An arginine near the C-terminus of the YueH-like protein from Bacillaceae projected from a helix into the light chain of an antibody Fv, where an aspartate met its charge and phenylalanine rings lay against it. Around it, the site mixed hydrophobic helical surface with charged side chains. All the structures and binding outcomes described here were predicted by computer, and none was measured.

The target sequence: MKTRKSVVDGHELKIFLHENKKEELVLIAIPELEWSYALTYEEISNDFALLTESRMKERGIDSHEAAGFALRLLQWIREM

The starting Fv: VH: QVQLVQSGAEVKKPGASVKVSCKASGYTITSIFIHWVRQAPGQGLEWMGRIVLDDGETKYAPRLQDRVTMTRDTSTSTVYMELSSLRSEDTAVYYCARNGLRDVTLEYWGQGTTVTVSS VL: DVVMTQSPLSLPVTLGQPASISCKSSQSLVDHFGFTFLNWFQQRPGQSPRRLIYEGSKRDSGVPDRFSGSGSGTDFTLKISRVEAEDVGVYYCMQDTLESATFGQGTRLEIK

Folding the sequences together gives this model.
Amino acid sequence: MKTRKSVVDGHELKIFLHENKKEELVLIAIPELEWSYALTYEEISNDFALLTESRMKERGIDSHEAAGFALRLLQWIREM
Amino acid sequence: QVQLVQSGAEVKKPGASVKVSCKASGYTITSIFIHWVRQAPGQGLEWMGRIVLDDGETKYAPRLQDRVTMTRDTSTSTVYMELSSLRSEDTAVYYCARNGLRDVTLEYWGQGTTVTVSS
Amino acid sequence: DVVMTQSPLSLPVTLGQPASISCKSSQSLVDHFGFTFLNWFQQRPGQSPRRLIYEGSKRDSGVPDRFSGSGSGTDFTLKISRVEAEDVGVYYCMQDTLESATFGQGTRLEIK
């Protein structure tokens, strides 16, 4: 389990990350966004950044801030 | 339009330090990756390290980690690269570069800053 | 430390002919998620580098479709289908594992 913190468009976010290599899944929880996800490796590589950006924009986060955070989150996932 | 504008040319003596700035303008985001890449005269590109503008996290090339320091000022969207204990081999053009909007690679490049180290 | 090896280091080409540049890494650049950490850059004389290809094969905006990237694992290729005069410069491959980055030595493309 990895924990990260970020401030995105004035929102303080705590990010919980866990990789299950046996199941080839990444678990992501961001309580401040009421968001949790179990993502396959394929979903991480194909759609994750755009999905993340879309979900943050639904919560009223600026589109450029959302895109920047999606890249940061992806980078943390790839570092696990 | 994203732009990266670097500080001007520097002439230094061996043993000194140099601090180069890179100011980002255009569309504003705080979660971006700024890389520093240098190029000695007639040579190829060498990655020095990168800093995340938002949280200040750094990663440095192992060969330079004892001499390089990267910092940022989020209020001005400016990052700094400082190289200490300069040698003649550090004579190079120093570039900053920024990731793209939806990718993590070096899409936008600064104009370069020439640093000359000579006795 | 990932070593990136380019060949050839010098590439004279006749206008309108194809060109091909090889890049080989000391370890796989495809991670377990399927991301490819391989990028291609062009540096024209007297200019800053310009990104051409990212993630192995994705062409950057504004890059002509005569440029293409291919390959996987440790072996990658940049192709120019028909070389034009403005293509003169040095081409670099680069790995970007997010922990570090490494450039190849560069390939100098010249019109003969």
């Amino acid at each position: 389990m990895k924990t990260r913190k970020s401030v995105v468009d004035g929102h303080e976010l705590k990010i919980f990350l866990h990789e299950n290599k046996k199941e080839e899944l990444v678990l992501i929880a961001i309580p401040e966004l009421e968001w949790s996800y179990a993502l396959t490796y394929e979903e991480i590589s194909n759609d994750f950044a755009l999905l993340t950006e879309s979900r943050m924009k639904e919560r009223g986060i600026d589109s450029h801030e959302a895109a920047g955070f999606a890249l940061r989150l992806l980078q943390w996932i790839r570092e696990m | 339009q994203v732009q990266l504008v670097q500080s001007g040319a520097e002439v230094k003596k061996p043993g000194a330090s140099v601090k180069v700035s890179c100011k980002a303008s255009g569309y504003t985001i705080t979660s971006i990756f700024i890389h520093w890449v240098r190029q000695a005269p007639g040579q190829g590109l060498e990655w020095m390290g990168r800093i995340v503008l938002d949280d200040g996290e750094t990663k440095y090339a192992p060969r330079l980690q004892d001499r390089v320091t990267m910092t940022r000022d989020t209020s001005t969207s400016t990052v700094y690269m400082e190289l200490s204990s300069l040698r003649s081999e550090d004579t190079a053009v120093y570039y900053c570069a920024r990731n793209g909007l939806r990718d993590v690679t070096l899409e936008y490049w600064g104009q370069g800053t020439t640093v000359t180290v000579s006795s | 430390d990932v070593v990136m090896t380019q060949s050839p280091l010098s590439l004279p080409v006749t206008l309108g002919q194809p060109a091909s540049i090889s890049c080989k890494s000391s370890q796989s650049l495809v991670d377990h998620f399927g991301f490819t950490f391989l990028n291609w850059f062009q540096q024209r004389p007297g200019q800053s580098p310009r990104r051409l290809i990212y993630e192995g094969s994705k062409r950057d905006s504004g890059v002509p479709d005569r440029f293409s990237g291919s390959g996987s694992g440790t072996d990658f290729t940049l192709k120019i289908s028909r070389v034009e005069a403005e293509d003169v410069g040095v081409y670099y491959c680069m790995q970007d594992t997010l922990e570090s980055a490494t450039f190849g030595q560069g390939t100098r493309l010249e019109i003969k």

Residues are numbered sequentially along each chain, without an antibody numbering scheme. That arginine was target R78. On the same helix, target R72 formed salt bridges with heavy-chain D55 and E57, while CDR-L1 reached across to target E19, Y41 and I44. Each variant made one replacement in the parent sequence, meaning the best design up to that point, and was compared with it.

Heavy-chain D103L, in CDR-H3, was expected to reduce affinity. The aspartate had only grazed target L71, and the leucine settled against target L74. However, heavy-chain L101 lost its contact with target A67, and heavy-chain V104 came away from target L71. The new hydrophobic contact may have cost its neighbours more than it added.

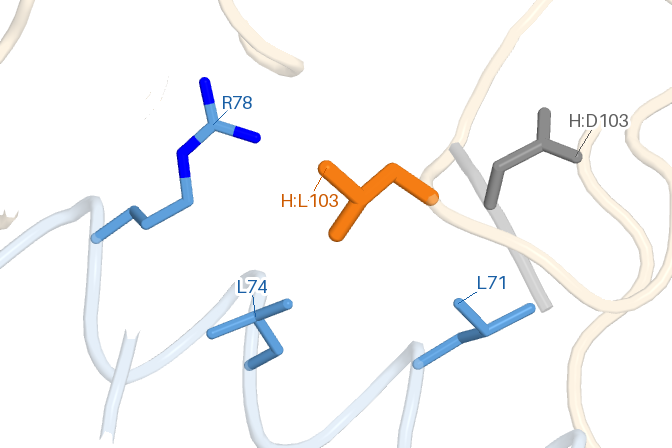
Heavy-chain D103L, with the old side chain in gray, the new one in orange and target L71, L74 and R78 in blue. Dashes in these pictures mark polar contacts in a single prediction; the description keeps to bonds found in a majority of the models.

With light-chain H32D, in CDR-L1, the modelled interaction got weaker. Both side chains lay against target Y41, but where the histidine had hydrogen-bonded to target E19, the aspartate placed one negative charge beside another. Exchanging a hydrogen bond for repulsion probably accounted for the loss.

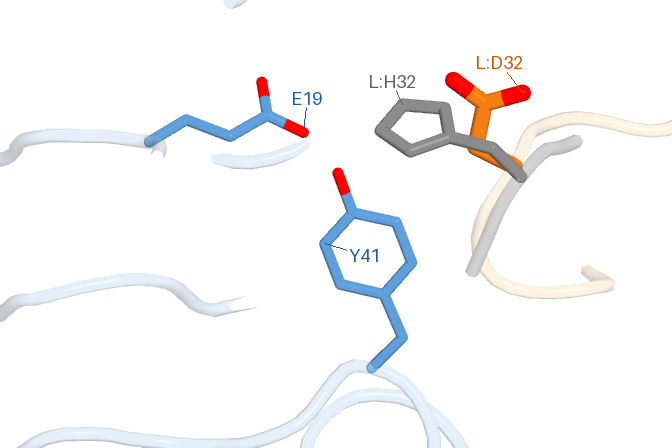
Light-chain H32D beside target E19 and Y41.

Heavy-chain I29F, in CDR-H1, left predicted affinity about the same. The isoleucine had rested on target H64, whereas the phenylalanine found no lasting partner, and heavy-chain V104 again slipped off target L71. Neither contact seemed essential, and the parent sequence was retained.

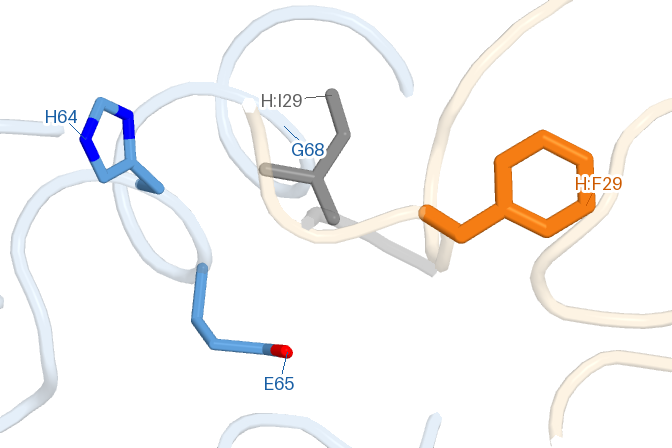
Heavy-chain I29F with target H64, E65 and G68.

Light-chain F33H made little difference to the modelled interaction. This CDR-L1 phenylalanine had nestled among target V26, Y41, I44, I77 and R78, with a backbone hydrogen bond to target S45. Histidine kept only Y41, I44 and I77 of those partners but added a hydrogen bond to target E19. Elsewhere, light-chain H32 reached target K21 and heavy-chain L101 left target A67. The gains may have balanced the losses, and the replacement was not kept.

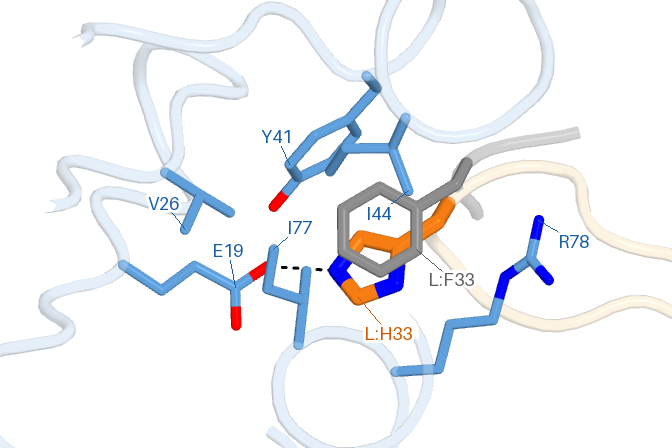
Light-chain F33H among target E19, V26, Y41, I44, I77 and R78.

In CDR-L3, light-chain L98D was expected to leave affinity essentially unchanged. The leucine had leaned on target Q75 and R78, and the aspartate lay against target E79 instead. Neighbouring acids are usually unfavorable, and the contacts did not explain why this pair was tolerated. Leucine stayed in the parent sequence.

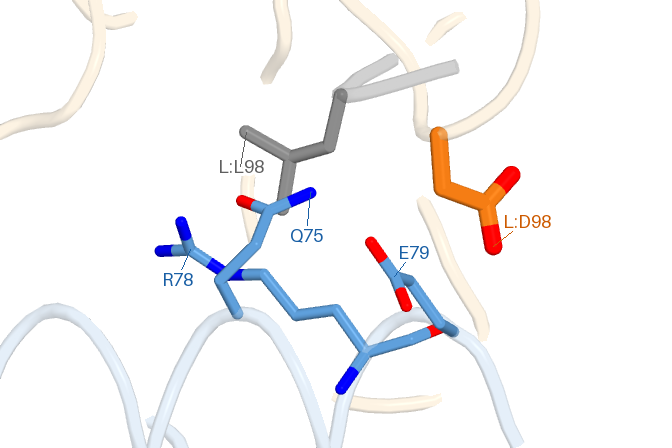
Light-chain L98D near target Q75, R78 and E79.

The modelled interaction held steady with heavy-chain R102S, in CDR-H3. The arginine had stretched over target L50 and formed a salt bridge with target E53, while the serine merely brushed target L71. Salt bridges often add little once the cost of shedding water is paid, which may have applied here. The variant was set aside.

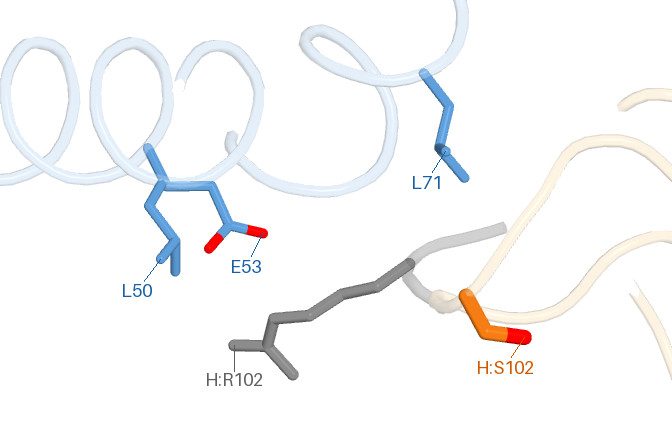
Heavy-chain R102S with target L50, E53 and L71.

Heavy-chain V104L, in the same loop, was expected to enhance affinity. Valine had reached only target L71, but leucine, longer by one carbon, spanned target L71, L74, Q75 and R78. It probably filled the space along this helix face better, covering leucines and the nonpolar stems of polar side chains. Light-chain H32 and F33 also closed against target E19, although light-chain F33 released target R78 and heavy-chain L101 released target A67. This variant became the parent sequence.

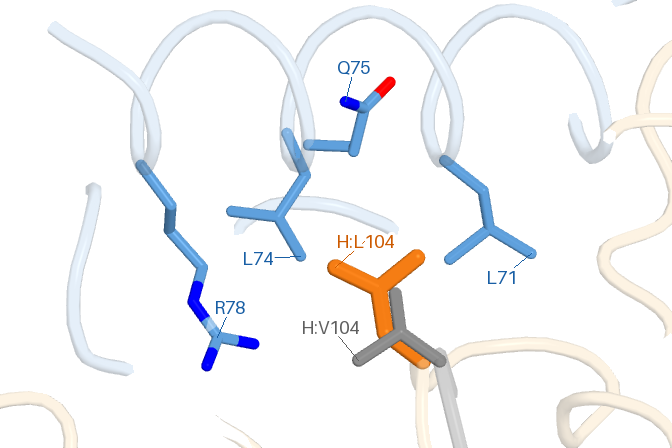
Heavy-chain V104L alongside target L71, L74, Q75 and R78.

On that background, heavy-chain N99F weakened the modelled interaction. The CDR-H3 asparagine had scarcely reached target L71, and the phenylalanine made no consistent target contact, yet its neighbours changed partners. Heavy-chain R102 exchanged its salt bridge with target E53 for hydrogen bonds to the backbone of target S45 and N46. Heavy-chain L101 moved onto target L71, while heavy-chain L104 lost both that residue and target L74. The bulky ring appeared to reshape the loop.

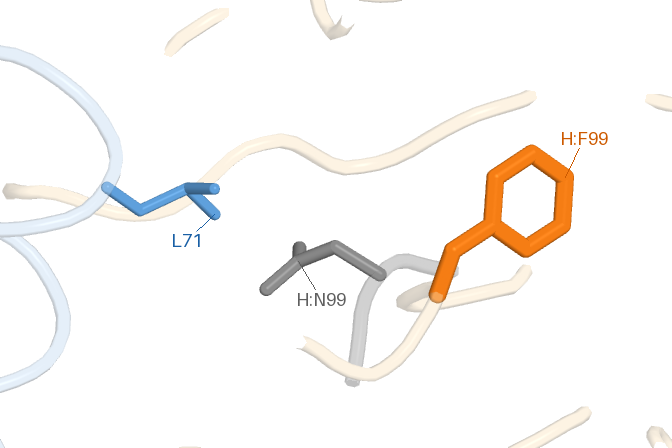
Heavy-chain N99F near target L71.

Predicted affinity hardly moved with heavy-chain Y27L, in CDR-H1. The tyrosine had lain against target H64, which the smaller leucine only skimmed. As with heavy-chain I29F, loosening a contact with this histidine seemed to cost little. The parent sequence kept its tyrosine.

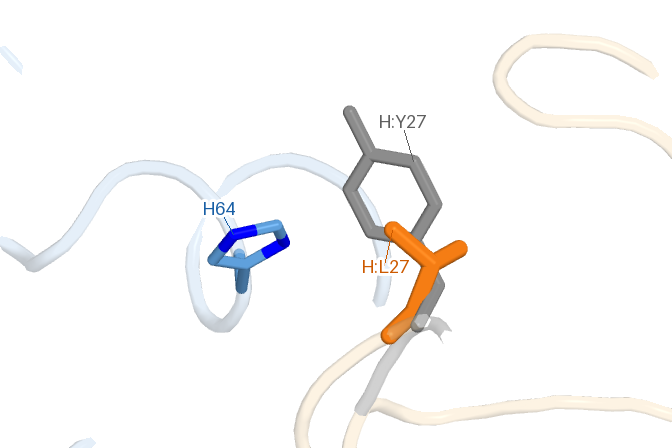
Heavy-chain Y27L beside target H64.

Light-chain H32Y was expected to reduce affinity. The tyrosine preserved the histidine's hydrogen bond to target E19 and its packing against target E19 and Y41, and the only loss was the contact between light-chain F33 and target E19. The larger ring may have fitted less comfortably, but the contacts offered no clear explanation.

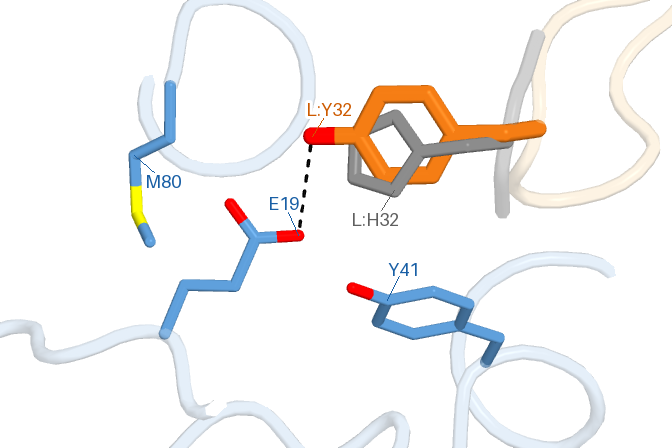
Light-chain H32Y with target E19, Y41 and M80.

One position along, light-chain F33Y left the modelled interaction about as strong as before. Tyrosine retained the phenylalanine's contacts and added hydrogen bonds to target E19 and the backbone of target I77, while heavy-chain I29 lost touch with target G68. A hydroxyl gives up bonds to water when it enters an interface, so the exchange may have been roughly even. Phenylalanine remained in place.

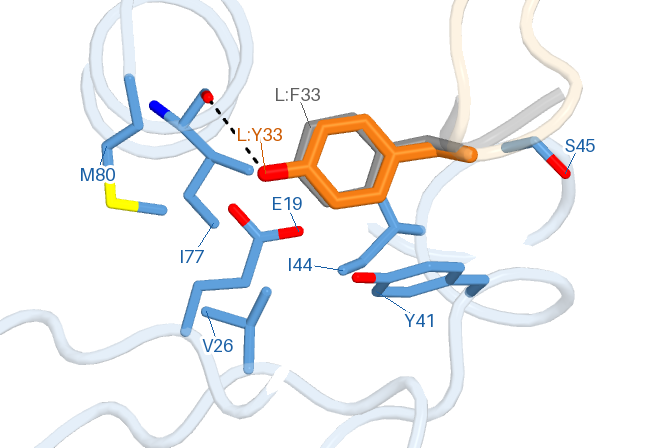
Light-chain F33Y among target E19, V26, Y41, I44, S45 and I77.

With light-chain L98P, the modelled interaction got stronger. Leucine had by then been touching target Q75, R78 and E79. Proline kept R78 and E79, and heavy-chain I29 came off target H64, so added contact could not explain the gain. Because proline restricts the backbone, it may have held CDR-L3 in a suitable shape, which neither leucine nor aspartate would enforce. The replacement was carried forward.

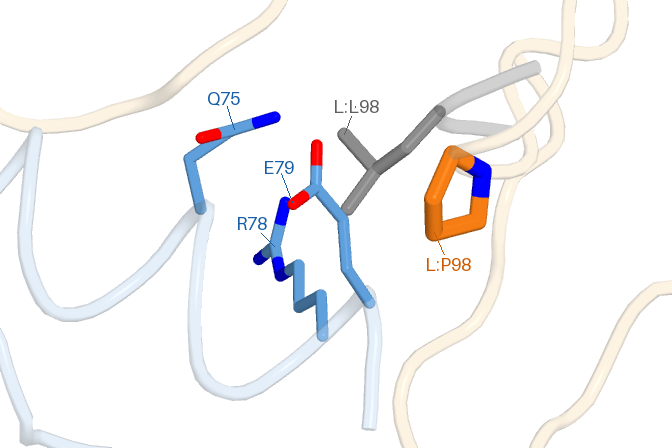
Light-chain L98P near target Q75, R78 and E79.

Heavy-chain S31G, in CDR-H1, was expected to enhance affinity. Serine had sat against target G68, whereas glycine made only glancing contact with target G68 and L71. Next door, however, heavy-chain T30 gained a hydrogen bond to target E65 and packing against target G68 and F69, although heavy-chain F33 lost target L71. Removing the side chain plausibly gave the loop the room or flexibility to settle onto the helix. Glycine joined the parent sequence.

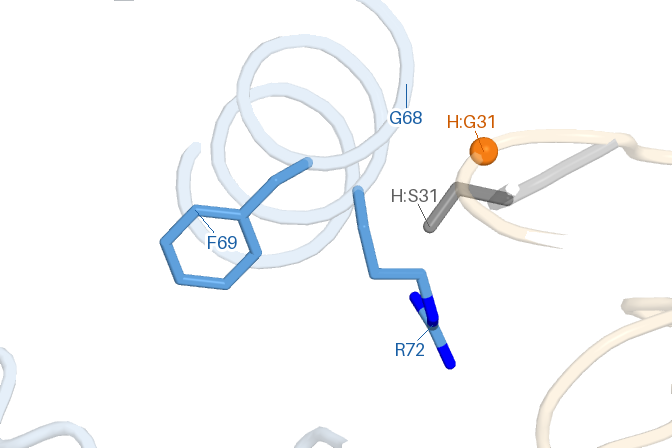
Heavy-chain S31G with target G68, F69 and R72.

Light-chain G34Y, in CDR-L1, had no appreciable effect on predicted affinity. Glycine had just brushed target S45, and the much larger tyrosine did no more than graze target E24 and S45. Light-chain E55 gained a salt bridge with target R78, while light-chain H32 lost its packing against target E19. The ring apparently found little to cover, and it was not adopted.

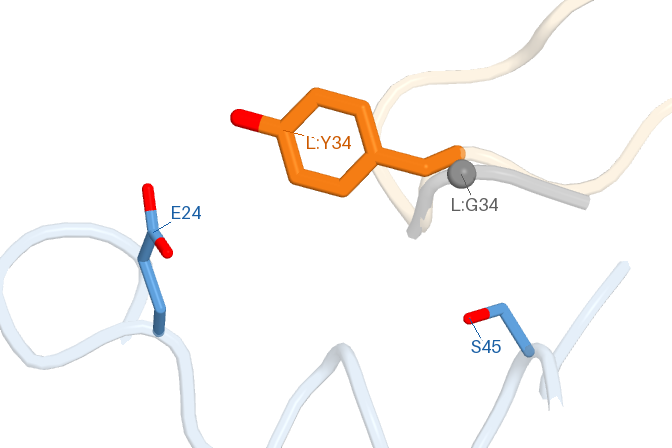
Light-chain G34Y beside target E24 and S45.

Heavy-chain N99G made the modelled interaction weaker. The asparagine's faint contact with target L71 disappeared, and light-chain F35 gained contact with target I44, changes that hardly accounted for the result. Since both a bulky ring and the absence of a side chain fared worse here, asparagine may have been supporting the shape of CDR-H3.

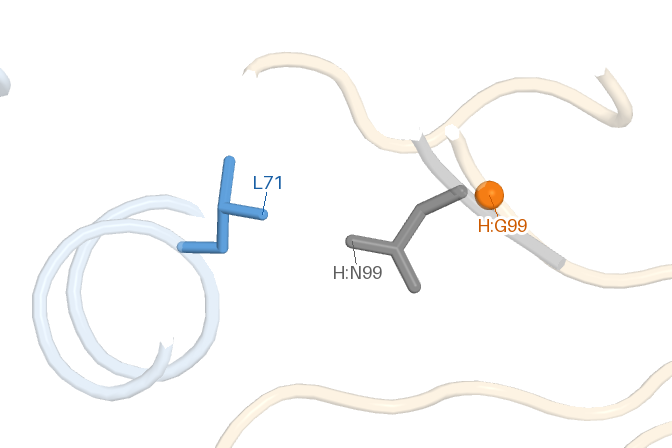
Heavy-chain N99G near target L71.

The best design overall combined heavy-chain V104L, light-chain L98P and heavy-chain S31G. Its modelled interaction was far stronger than that of the starting Fv, and its interface was predicted with confidence.

The final Fv: VH: QVQLVQSGAEVKKPGASVKVSCKASGYTITGIFIHWVRQAPGQGLEWMGRIVLDDGETKYAPRLQDRVTMTRDTSTSTVYMELSSLRSEDTAVYYCARNGLRDLTLEYWGQGTTVTVSS VL: DVVMTQSPLSLPVTLGQPASISCKSSQSLVDHFGFTFLNWFQQRPGQSPRRLIYEGSKRDSGVPDRFSGSGSGTDFTLKISRVEAEDVGVYYCMQDTPESATFGQGTRLEIK

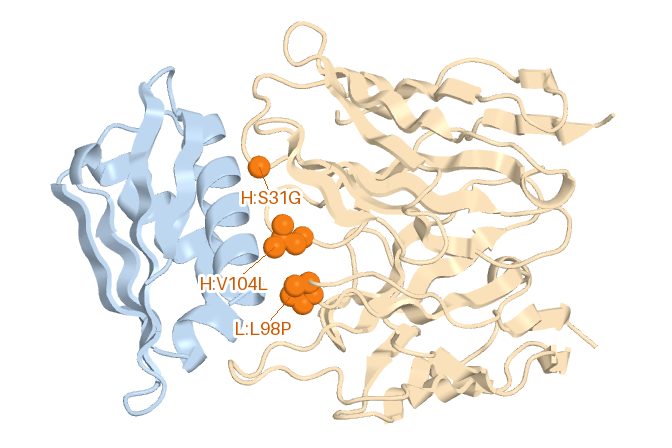
The final complex, with the target in pale blue, the Fv in pale orange and the side chains that differ from the start as orange spheres.

Against this target, the predictions favored a close fit along the helix running from H64 to E79. That meant leucine over valine at heavy-chain 104 to span target L71 to R78, proline at light-chain 98 beside target R78 and E79, and glycine at heavy-chain 31, next to a threonine lying against target G68 and F69. At the patch around target E19 and Y41, they favored histidine at light-chain 32 and accepted each aromatic ring tried at light-chain 33. The final interface also set heavy-chain D55 and E57 against target R72, heavy-chain R50 against target E79, and light-chain F35 and F37 against target R78, though no variant tested those positions.

The predictions disfavored an acid or a tyrosine at light-chain 32, leucine in place of heavy-chain D103, and either phenylalanine or glycine in place of heavy-chain N99. Those two CDR-H3 residues hardly met the target, yet they seemed worth preserving. Extra hydrogen bonds or salt bridges were not enough to raise predicted affinity, which appeared to depend more on side-chain fit and loop shape.